# Side-chain swaps in a nanobody against nucleotide pyrophosphohydrolase

Target, a nucleotide pyrophosphohydrolase from Alphaproteobacteria (possibly one domain of it): MPDTQPMPEPQSTPPAETQKTIADWANTAFGPVIDQTKLVDRAAIELTELREAVQAGQTNEIGHETADVLILLYRLLELNGLSVSQVLNDKMSINRQRTWERAGDGTGGHKA

Starting nanobody, numbered sequentially along the chain: QVQLVESGGGLVQAGGSLRLSCAASGFTFTILQEWWYRQAPGKEREWVAAIRTRDGSSWYADSVKGRFTISRDNAKNTVYLQMNSLKPEDTAVYYCNVFARSPEGKTGHYWGQGTQVTVSA

Predicted starting complex, target first:
């Protein structure tokens, strides 16, 4: 007889953070951003921390540092009136139509 | 070209009220966010209030919470600052700032020339 373990139920979606929830929290905590380059500069700092976490193999820290970067980028998109899901969908549509060169390490660049 | 026309400043006694307006005109554009800033003599320009255009969410500096209200009339492309319970410390030049996207898709910040608010003791 096959082993019958119950399939995990599809995870109910907890209330997800959105561009709005993140931006509202940040505006309350820090005031609204006028110079959006500050968000980019801060994200670059967080990317350095993420790289260190990856090199150290620290899974919890990889998650936290990735979230730090995403939070800043979500705030940037919200400031510019752009939807994260829409910009990702649009960019992936472009990517799927392109020809790519492989770098050999699982990354690559497009030819044109 | 976006033009910002500020109005409503003046002299008022402490405890009084003023309503500032900032009307945006010019090319067809999409306003994304609007601010009121102020600059008192000898001080740095400081943020006072902000409003996100798409949903009307608003934020205030601690020094004005409960006394000032930012709002906008979407049909007129005009943002307002209702200032109640004014104090001499509110004396400053008040500036509006608009972050907007042009019909060509370029975004940028636009500043008004400022309007003087003077609150006498």
């Amino acid at each position: 007889m096959p082993d019958t373990q119950p399939m995990p139920e599809p995870q109910s979606t907890p209330p997800a953070e959105t561009q709005k929830t993140i931006a509202d929290w940040a505006n309350t905590a820090f005031g609204p951003v006028i110079d959006q380059t500050k968000l980019v500069d801060r994200a670059a700092i967080e990317l350095t921390e993420l790289r260190e976490a990856v090199q150290a193999g620290q899974t919890n820290e990889i998650g936290h540092e990735t979230a730090d970067v995403l939070i800043l980028l979500y705030r940037l998109l919200e400031l510019n009136g752009l939807s994260v899901s829409q910009v990702l969908n649009d960019k992936m549509s472009i990517n799927r139509q392109r020809t790519w060169e492989r770098a050999g390490d699982g990354t690559g660049g497009h030819k044109a | 070209q976006v033009q910002l026309v500020e109005s409503g400043g003046g002299l008022v006694q402490a405890g009084g009220s003023l309503r500032l307006s900032c009307a945006a005109s010019g090319f067809t554009f999409t306003i994304l966010q609007e601010w009121w800033y102020r600059q008192a003599p000898g001080k740095e320009r400081e943020w006072v209030a902000a409003i996100r255009t798409r949903d009307g969410s608003s934020w205030y500096a601690d020094s004005v919470k409960g006394r000032f209200t930012i709002s906008r009339d979407n049909a007129k492309n005009t943002v307002y600052l209702q200032m109640n319970s004014l104090k001499p410390e509110d004396t400053a030049v008040y500036y509006c700032n608009v972050f907007a996207r042009s019909p060509e898709g370029k975004t940028g910040h636009y500043w008004g020339q400022g309007t003087q608010v003077t609150v006498s003791a």

All structures and binding effects here are computed rather than measured, and may be mistaken.

## Arg101→Ser

Arg101, in the binder's CDR3, hydrogen-bonds to the backbone of target Asn80. In the Arg101→Ser variant, predicted recognition of the target is far poorer. No reliable bound arrangement emerges, and serine is probably too short to supply the bond. The starting design remains the parent, the best design so far, on which each new candidate is built.

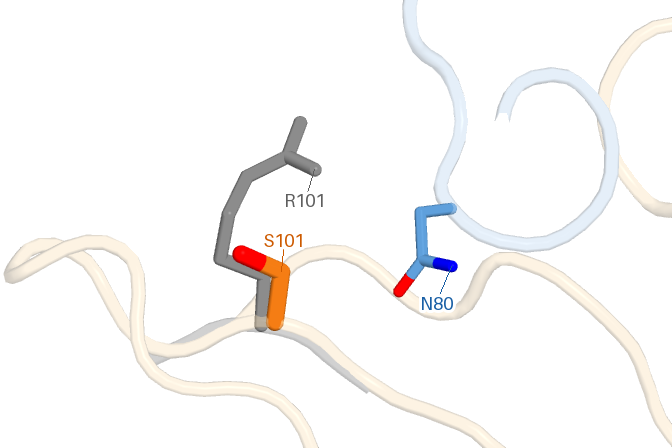
Arg101→Ser beside target Asn80, with the old side chain in gray, the new one in orange and target residues in blue. Throughout, dashed lines are the polar contacts of just the one model drawn; the discussion ignores those that don't recur across predictions.

## Arg54→Ser

In CDR2, the binder's Arg54 forms a salt bridge with Glu78 on a target helix. The complex with the Arg54→Ser binder is likely much looser than with the parent. The model cannot place this candidate with confidence. Serine lacks both the charge and the reach for that bridge, which may explain the loss. Arg54 stays.

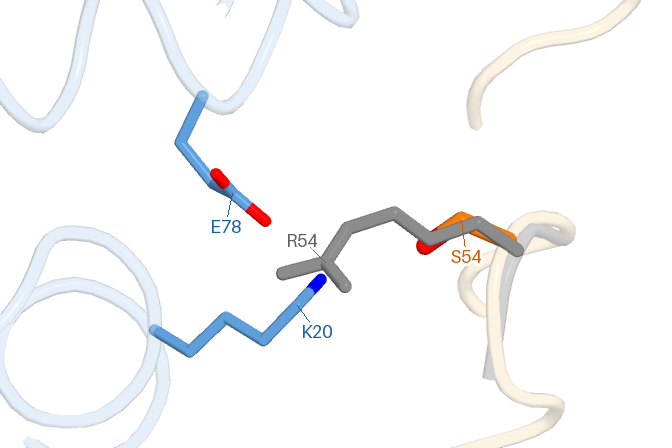
Arg54→Ser with target Lys20 and Glu78.

## His109→Arg

The binder's His109, in CDR3, rests against target Ile34 and hydrogen-bonds to its backbone. According to the structural model, His109→Arg decreases binding. The candidate's position on the target is uncertain. Arginine can also donate hydrogen bonds, but its long, flexible chain may fit this loop less well than a compact ring. The swap is dropped.

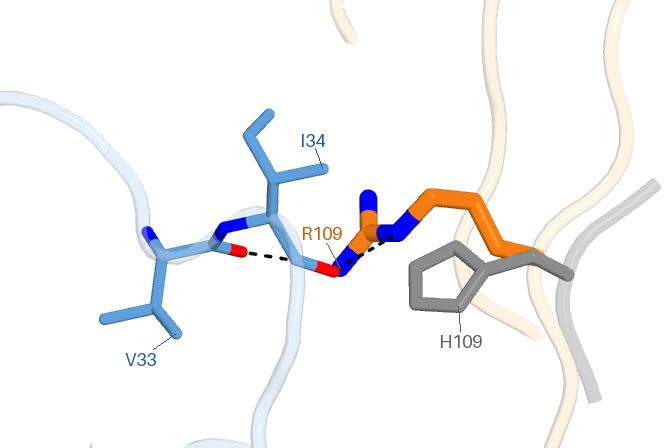
His109→Arg near target Val33 and Ile34.

## Leu32→Glu

Leu32, in the binder's CDR1, lies against target Asn80. With Leu32→Glu, the binder is expected to bind much less tightly. No dependable pose is found. A charged group is costly to strip of water unless a partner compensates, and glutamate may find none here. The parent is unchanged.

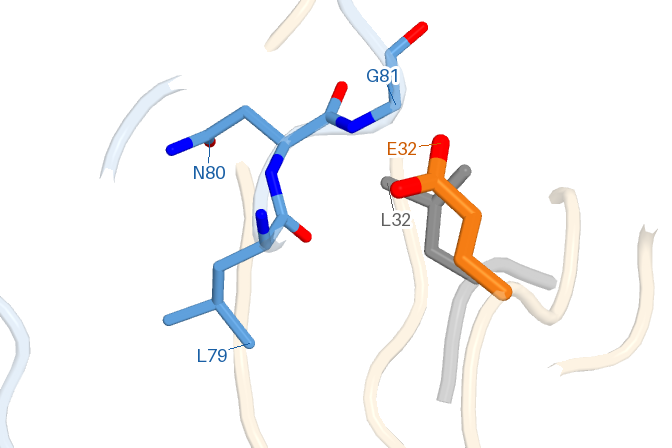
Leu32→Glu beside target Leu79, Asn80 and Gly81.

## Ala50→Val

The methyl group of the binder's Ala50, in CDR2, touches Pro32 in a target loop. In the Ala50→Val variant, predicted recognition is better.

Valine keeps the contact, and its extra carbons plausibly cover more of the nonpolar proline ring. Elsewhere, binder Gln33 gains a hydrogen bond to the backbone of target Leu79. The binder's Trp47 loses touch with target Gly31, and its His109 lets go of target Ile34, so the gain may also reflect a shift in seating. This candidate becomes the parent.

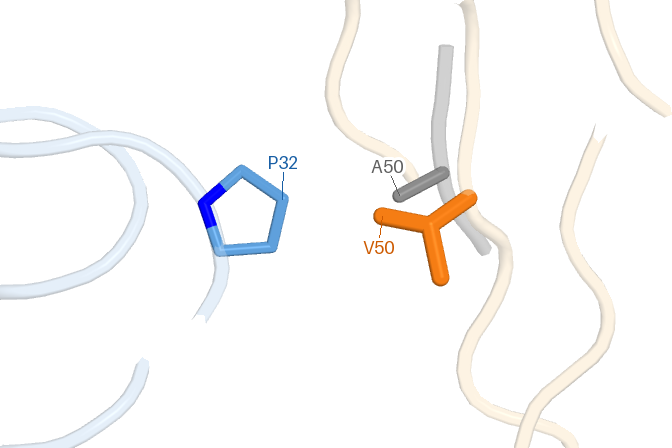
Ala50→Val against target Pro32.

## Leu32→Lys

This swap puts a positive charge in place of the CDR1 leucine that touches target Asn80. The complex with the Leu32→Lys binder is likely far looser than with the parent, and its geometry cannot be assigned with confidence. Since both charges fare badly, the position probably needs a nonpolar side chain. Leu32 is kept.

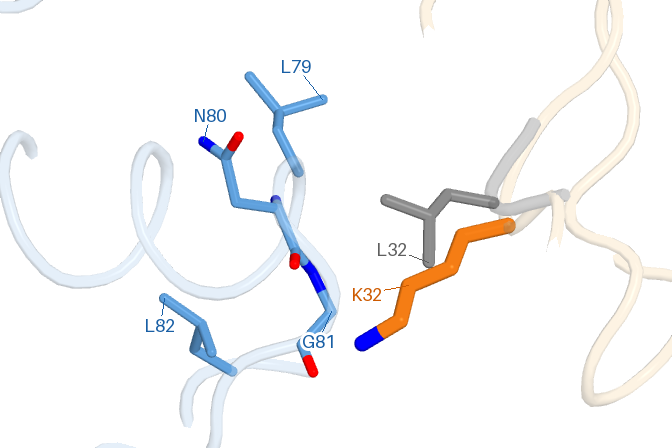
Leu32→Lys laid onto the parent's pose, with target Leu79, Asn80, Gly81 and Leu82.

## Gln33→Phe

In the parent, Gln33 of CDR1 hydrogen-bonds to the backbone of target Leu79. According to the structural model, Gln33→Phe sharply decreases binding. The candidate settles into no convincing pose. A phenyl ring cannot replace the amide's hydrogen bond, and its bulk may be hard to accommodate. The swap is not carried forward.

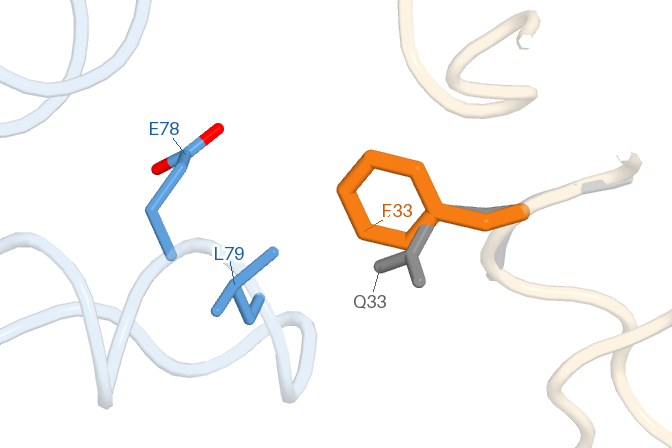
Gln33→Phe near target Glu78 and Leu79.

## Asp55→Ile

The binder's Asp55, in CDR2, makes a salt bridge with target Lys20. With Asp55→Ile, the binder is expected to bind far less tightly.

Isoleucine lies against target Lys20 and Glu78. On the binder, Arg52 gains contact with target Leu79 and moves away from Lys20, but loses its salt bridge to target Asp24. Binder Ser57 now hydrogen-bonds to that aspartate, while binder Trp59 no longer touches it. A greasy side chain among charged groups seems to unsettle the network, and the new contacts apparently do not compensate. Asp55 stays.

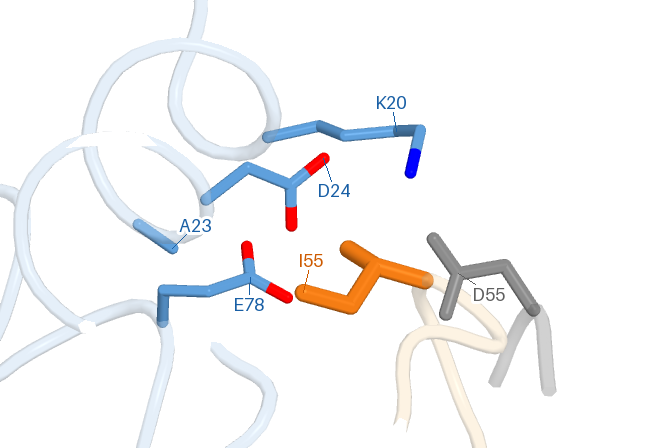
Asp55→Ile with target Lys20, Ala23, Asp24 and Glu78.

## Leu32→Phe

Here the binder's leucine against target Asn80 gives way to a larger, aromatic side chain. In the Leu32→Phe variant, predicted recognition is poorer. The ring touches both Asn80 and Gly81 of the target, so the contacts alone do not explain the decline. Shape may matter here as well as nonpolar character. The parent keeps leucine.

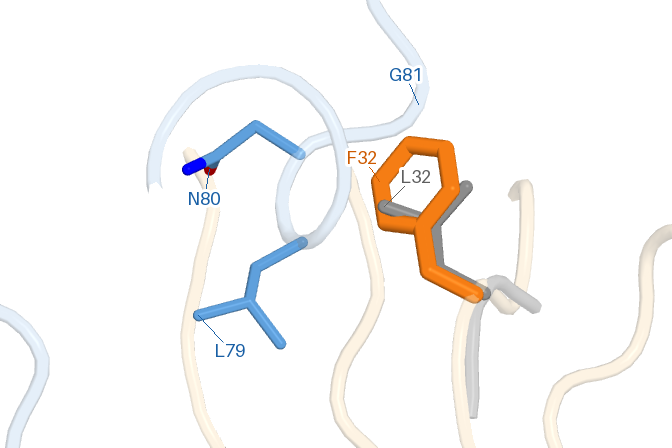
Leu32→Phe beside target Leu79, Asn80 and Gly81.

## Val50→Phe

Val50, the CDR2 residue adopted earlier, sits against target Pro32. The complex with the Val50→Phe binder is likely tighter than with the parent.

Phenylalanine still meets Pro32, and aromatic faces generally pair well with proline rings. Other binder residues also engage: Trp35 reaches target Val33, Trp47 regains target Gly31, and Arg52 lies against target Glu78. The ring may therefore help seat the surrounding surface. This candidate becomes the parent.

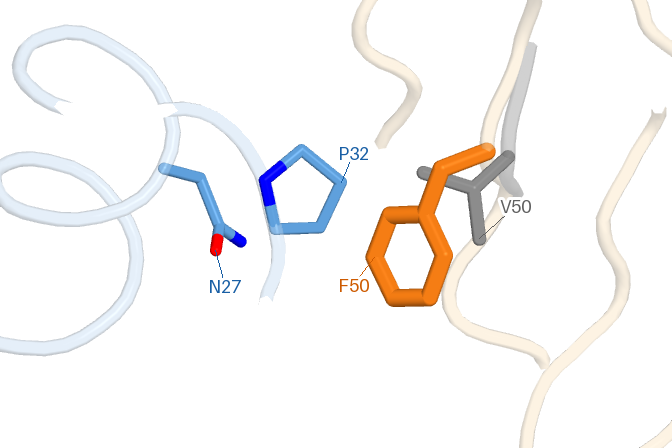
Val50→Phe with target Asn27 and Pro32.

## Arg52→Ile

Arg52, in the binder's CDR2, forms salt bridges with target Asp24 and Glu78 and lies along the latter, though it is also close to the like charge of target Lys20. According to the structural model, Arg52→Ile decreases binding.

Isoleucine makes no lasting contact with the target. Binder Asp55 and Ser57 pick up a salt bridge and a hydrogen bond to Lys20, while binder Trp47 loses target Gly31. The shorter side chain probably removes arginine's interactions without reaching far enough to make its own. Arg52 is retained.

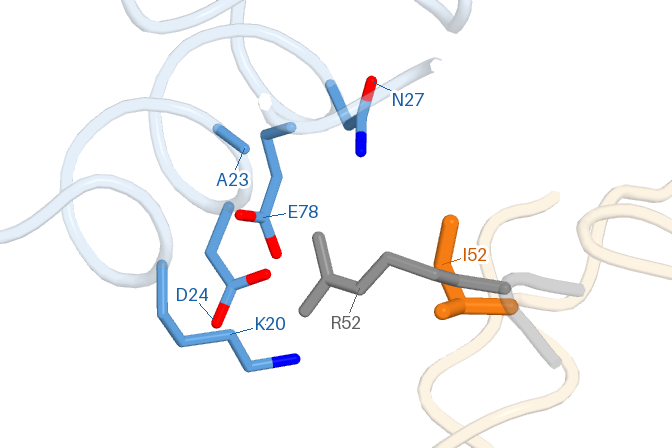
Arg52→Ile with target Lys20, Ala23, Asp24, Asn27 and Glu78.

## Phe50→Leu

This swap replaces the binder's aromatic ring over target Pro32 with a branched aliphatic side chain. With Phe50→Leu, the binder is expected to bind much less tightly.

Leucine still touches the proline, but the contacts that arrived with phenylalanine disappear: binder Trp35 with target Val33, binder Trp47 with target Gly31, and binder Arg52 with target Glu78. This suggests that the ring's size and flat shape support its neighbors in a way that hydrophobicity alone cannot. Phe50 stays.

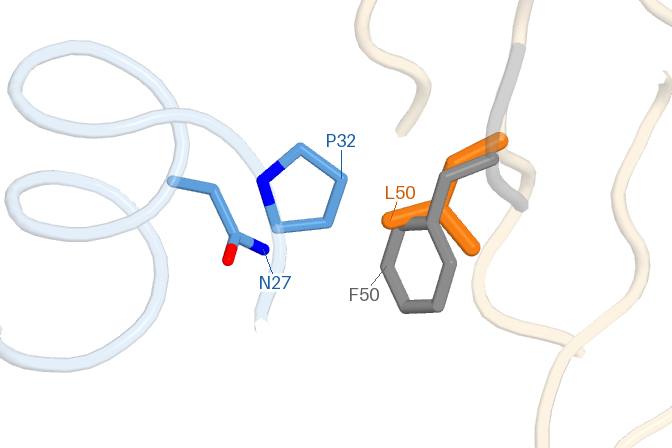
Phe50→Leu with target Asn27 and Pro32.

## Gln33→Ile

A branched hydrocarbon now replaces the CDR1 amide that bonds to the backbone of target Leu79. In the Gln33→Ile variant, predicted recognition is far poorer.

Isoleucine touches Leu79 but cannot hydrogen-bond through its side chain. Binder Phe50 adds contacts with target Asn27 and Gly31, and binder Arg52 no longer lies along target Glu78. As with phenylalanine at position 33, nonpolar surface seems a poor exchange for the backbone bond. The parent stands.

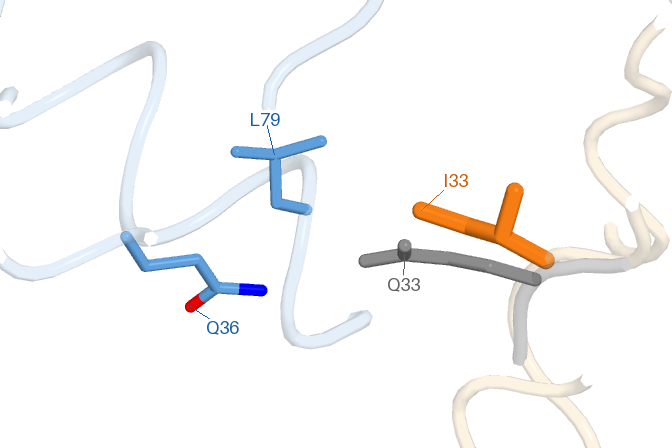
Gln33→Ile near target Gln36 and Leu79.

## Gln33→Lys

Lysine offers a charged hydrogen-bond donor where the binder's Gln33 meets the backbone of target Leu79. The complex with the Gln33→Lys binder is likely much looser than with the parent. No trustworthy bound structure results. Being a donor is apparently not enough, and the site may need glutamine's length and neutrality too. Gln33 is kept.

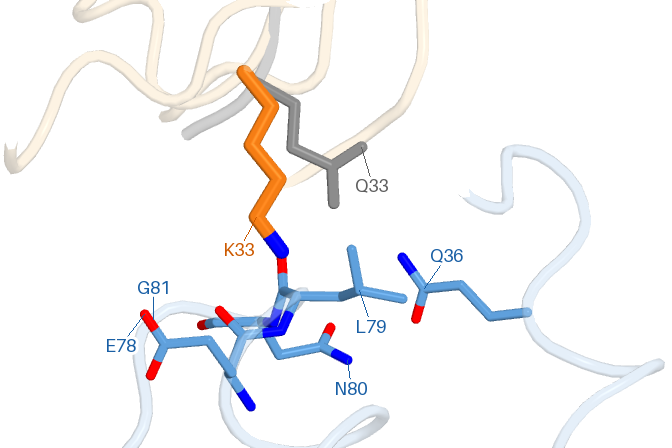
Gln33→Lys laid onto the parent's pose, with target Gln36, Glu78, Leu79, Asn80 and Gly81.

## Phe99→Asn

The binder's Phe99, in CDR3, rests against target Gln36 and Asn80. According to the structural model, Phe99→Asn decreases binding.

Asparagine hydrogen-bonds to the backbone of target Leu79. Binder Gln33 gains packing against that leucine, and binder Thr107 bonds to target Asn80. However, the ring's contacts are gone, as is the packing of binder Trp35 on target Val33 and of binder Arg52 on target Glu78. The new hydrogen bonds probably cannot repay the loss of a broad surface, even though the ring's partners are polar. The swap is set aside.

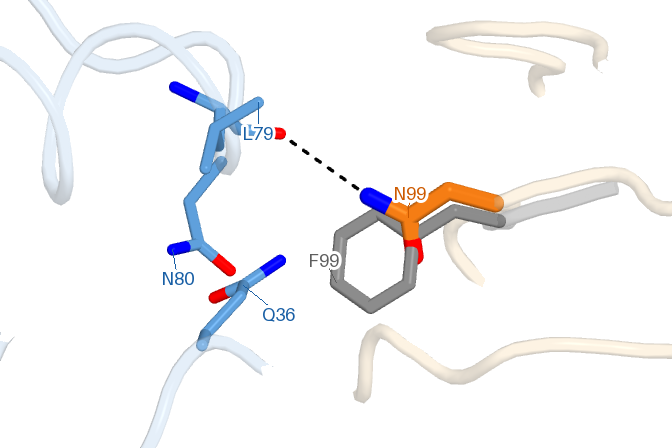
Phe99→Asn with target Gln36, Leu79 and Asn80.

## Arg52→Trp

A large, neutral ring system replaces the CDR2 arginine that bridges target Asp24 and Glu78. With Arg52→Trp, the binder is expected to bind about as tightly as the parent.

Tryptophan lies against target Ala23, Glu78 and Leu79. Binder Arg54 takes over the salt bridge to Asp24, along with the proximity to target Lys20, and binder Asp55 pairs with that lysine. Unlike isoleucine, tryptophan reaches the target, and its packing together with the rearranged charges plausibly offsets the lost bridges. With no clear gain, the parent keeps Arg52.

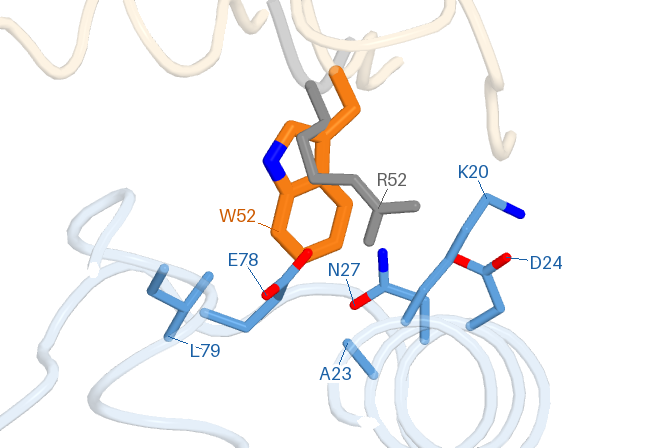
Arg52→Trp with target Lys20, Ala23, Asp24, Asn27, Glu78 and Leu79.

## Trp59→Ser

Trp59, in the binder's CDR2, covers Asp24 and Asn27 on a target helix and hydrogen-bonds to target Thr28. In the Trp59→Ser variant, predicted recognition is far poorer.

Serine only grazes target Asn27 and Pro32. Binder Asp55 gains a salt bridge to target Lys20, but this seems too little to replace an indole that supplies both a wide surface and a hydrogen bond. Trp59 stays.

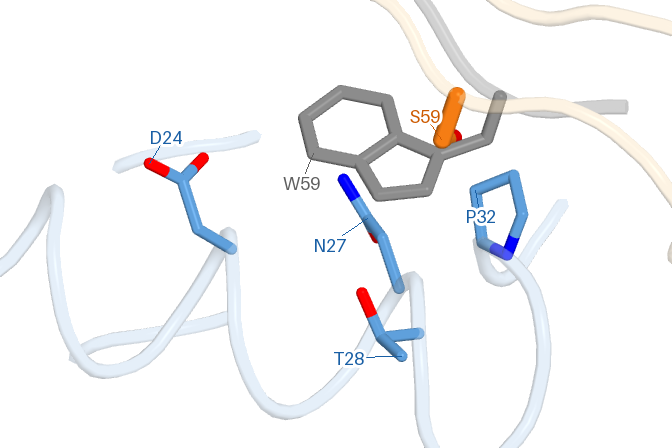
Trp59→Ser with target Asp24, Asn27, Thr28 and Pro32.

## The resulting design

The best design overall differs from the start only by Ala50→Phe, reached by way of valine. It is predicted to bind far better than the starting nanobody, with moderate confidence in the modelled interface.

Final sequence: QVQLVESGGGLVQAGGSLRLSCAASGFTFTILQEWWYRQAPGKEREWVAFIRTRDGSSWYADSVKGRFTISRDNAKNTVYLQMNSLKPEDTAVYYCNVFARSPEGKTGHYWGQGTQVTVSA

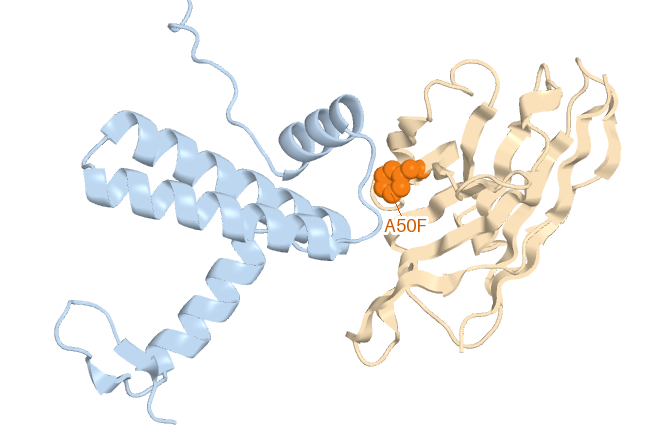
The whole final complex, with the target in pale blue, the binder in pale orange and the changed side chain, Phe50, as orange spheres.

## What this target wants from a binder

The predictions favor aromatic cover for the target loop from Gly31 to Ile34. Phenylalanine is the best residue tried at binder position 50, over target Pro32. The binder's Trp35, Tyr37, Trp47 and Trp111 also line this loop, although no swap tests them. At binder position 109, histidine suits target Ile34 better than arginine does.

Around target Leu79 and Asn80, the predictions favor the binder's Gln33 and Arg101 for backbone hydrogen bonds, with Leu32 and Phe99 for packing. On the target's charged helical surface, they favor binder Arg54 opposite Glu78, Asp55 near Lys20, and Trp59 over Asp24, Asn27 and Thr28. Binder position 52 appears to need a side chain large enough to reach the target, with arginine and tryptophan serving about equally.

The modelled results argue against a charge at binder position 32, nonpolar residues or lysine at 33, and isoleucine at 52 or 55. They also disfavor shrinking the binder's contacting aromatics and arginines. A new contact is not in itself a gain, since several candidates add contacts and are still predicted to bind less tightly.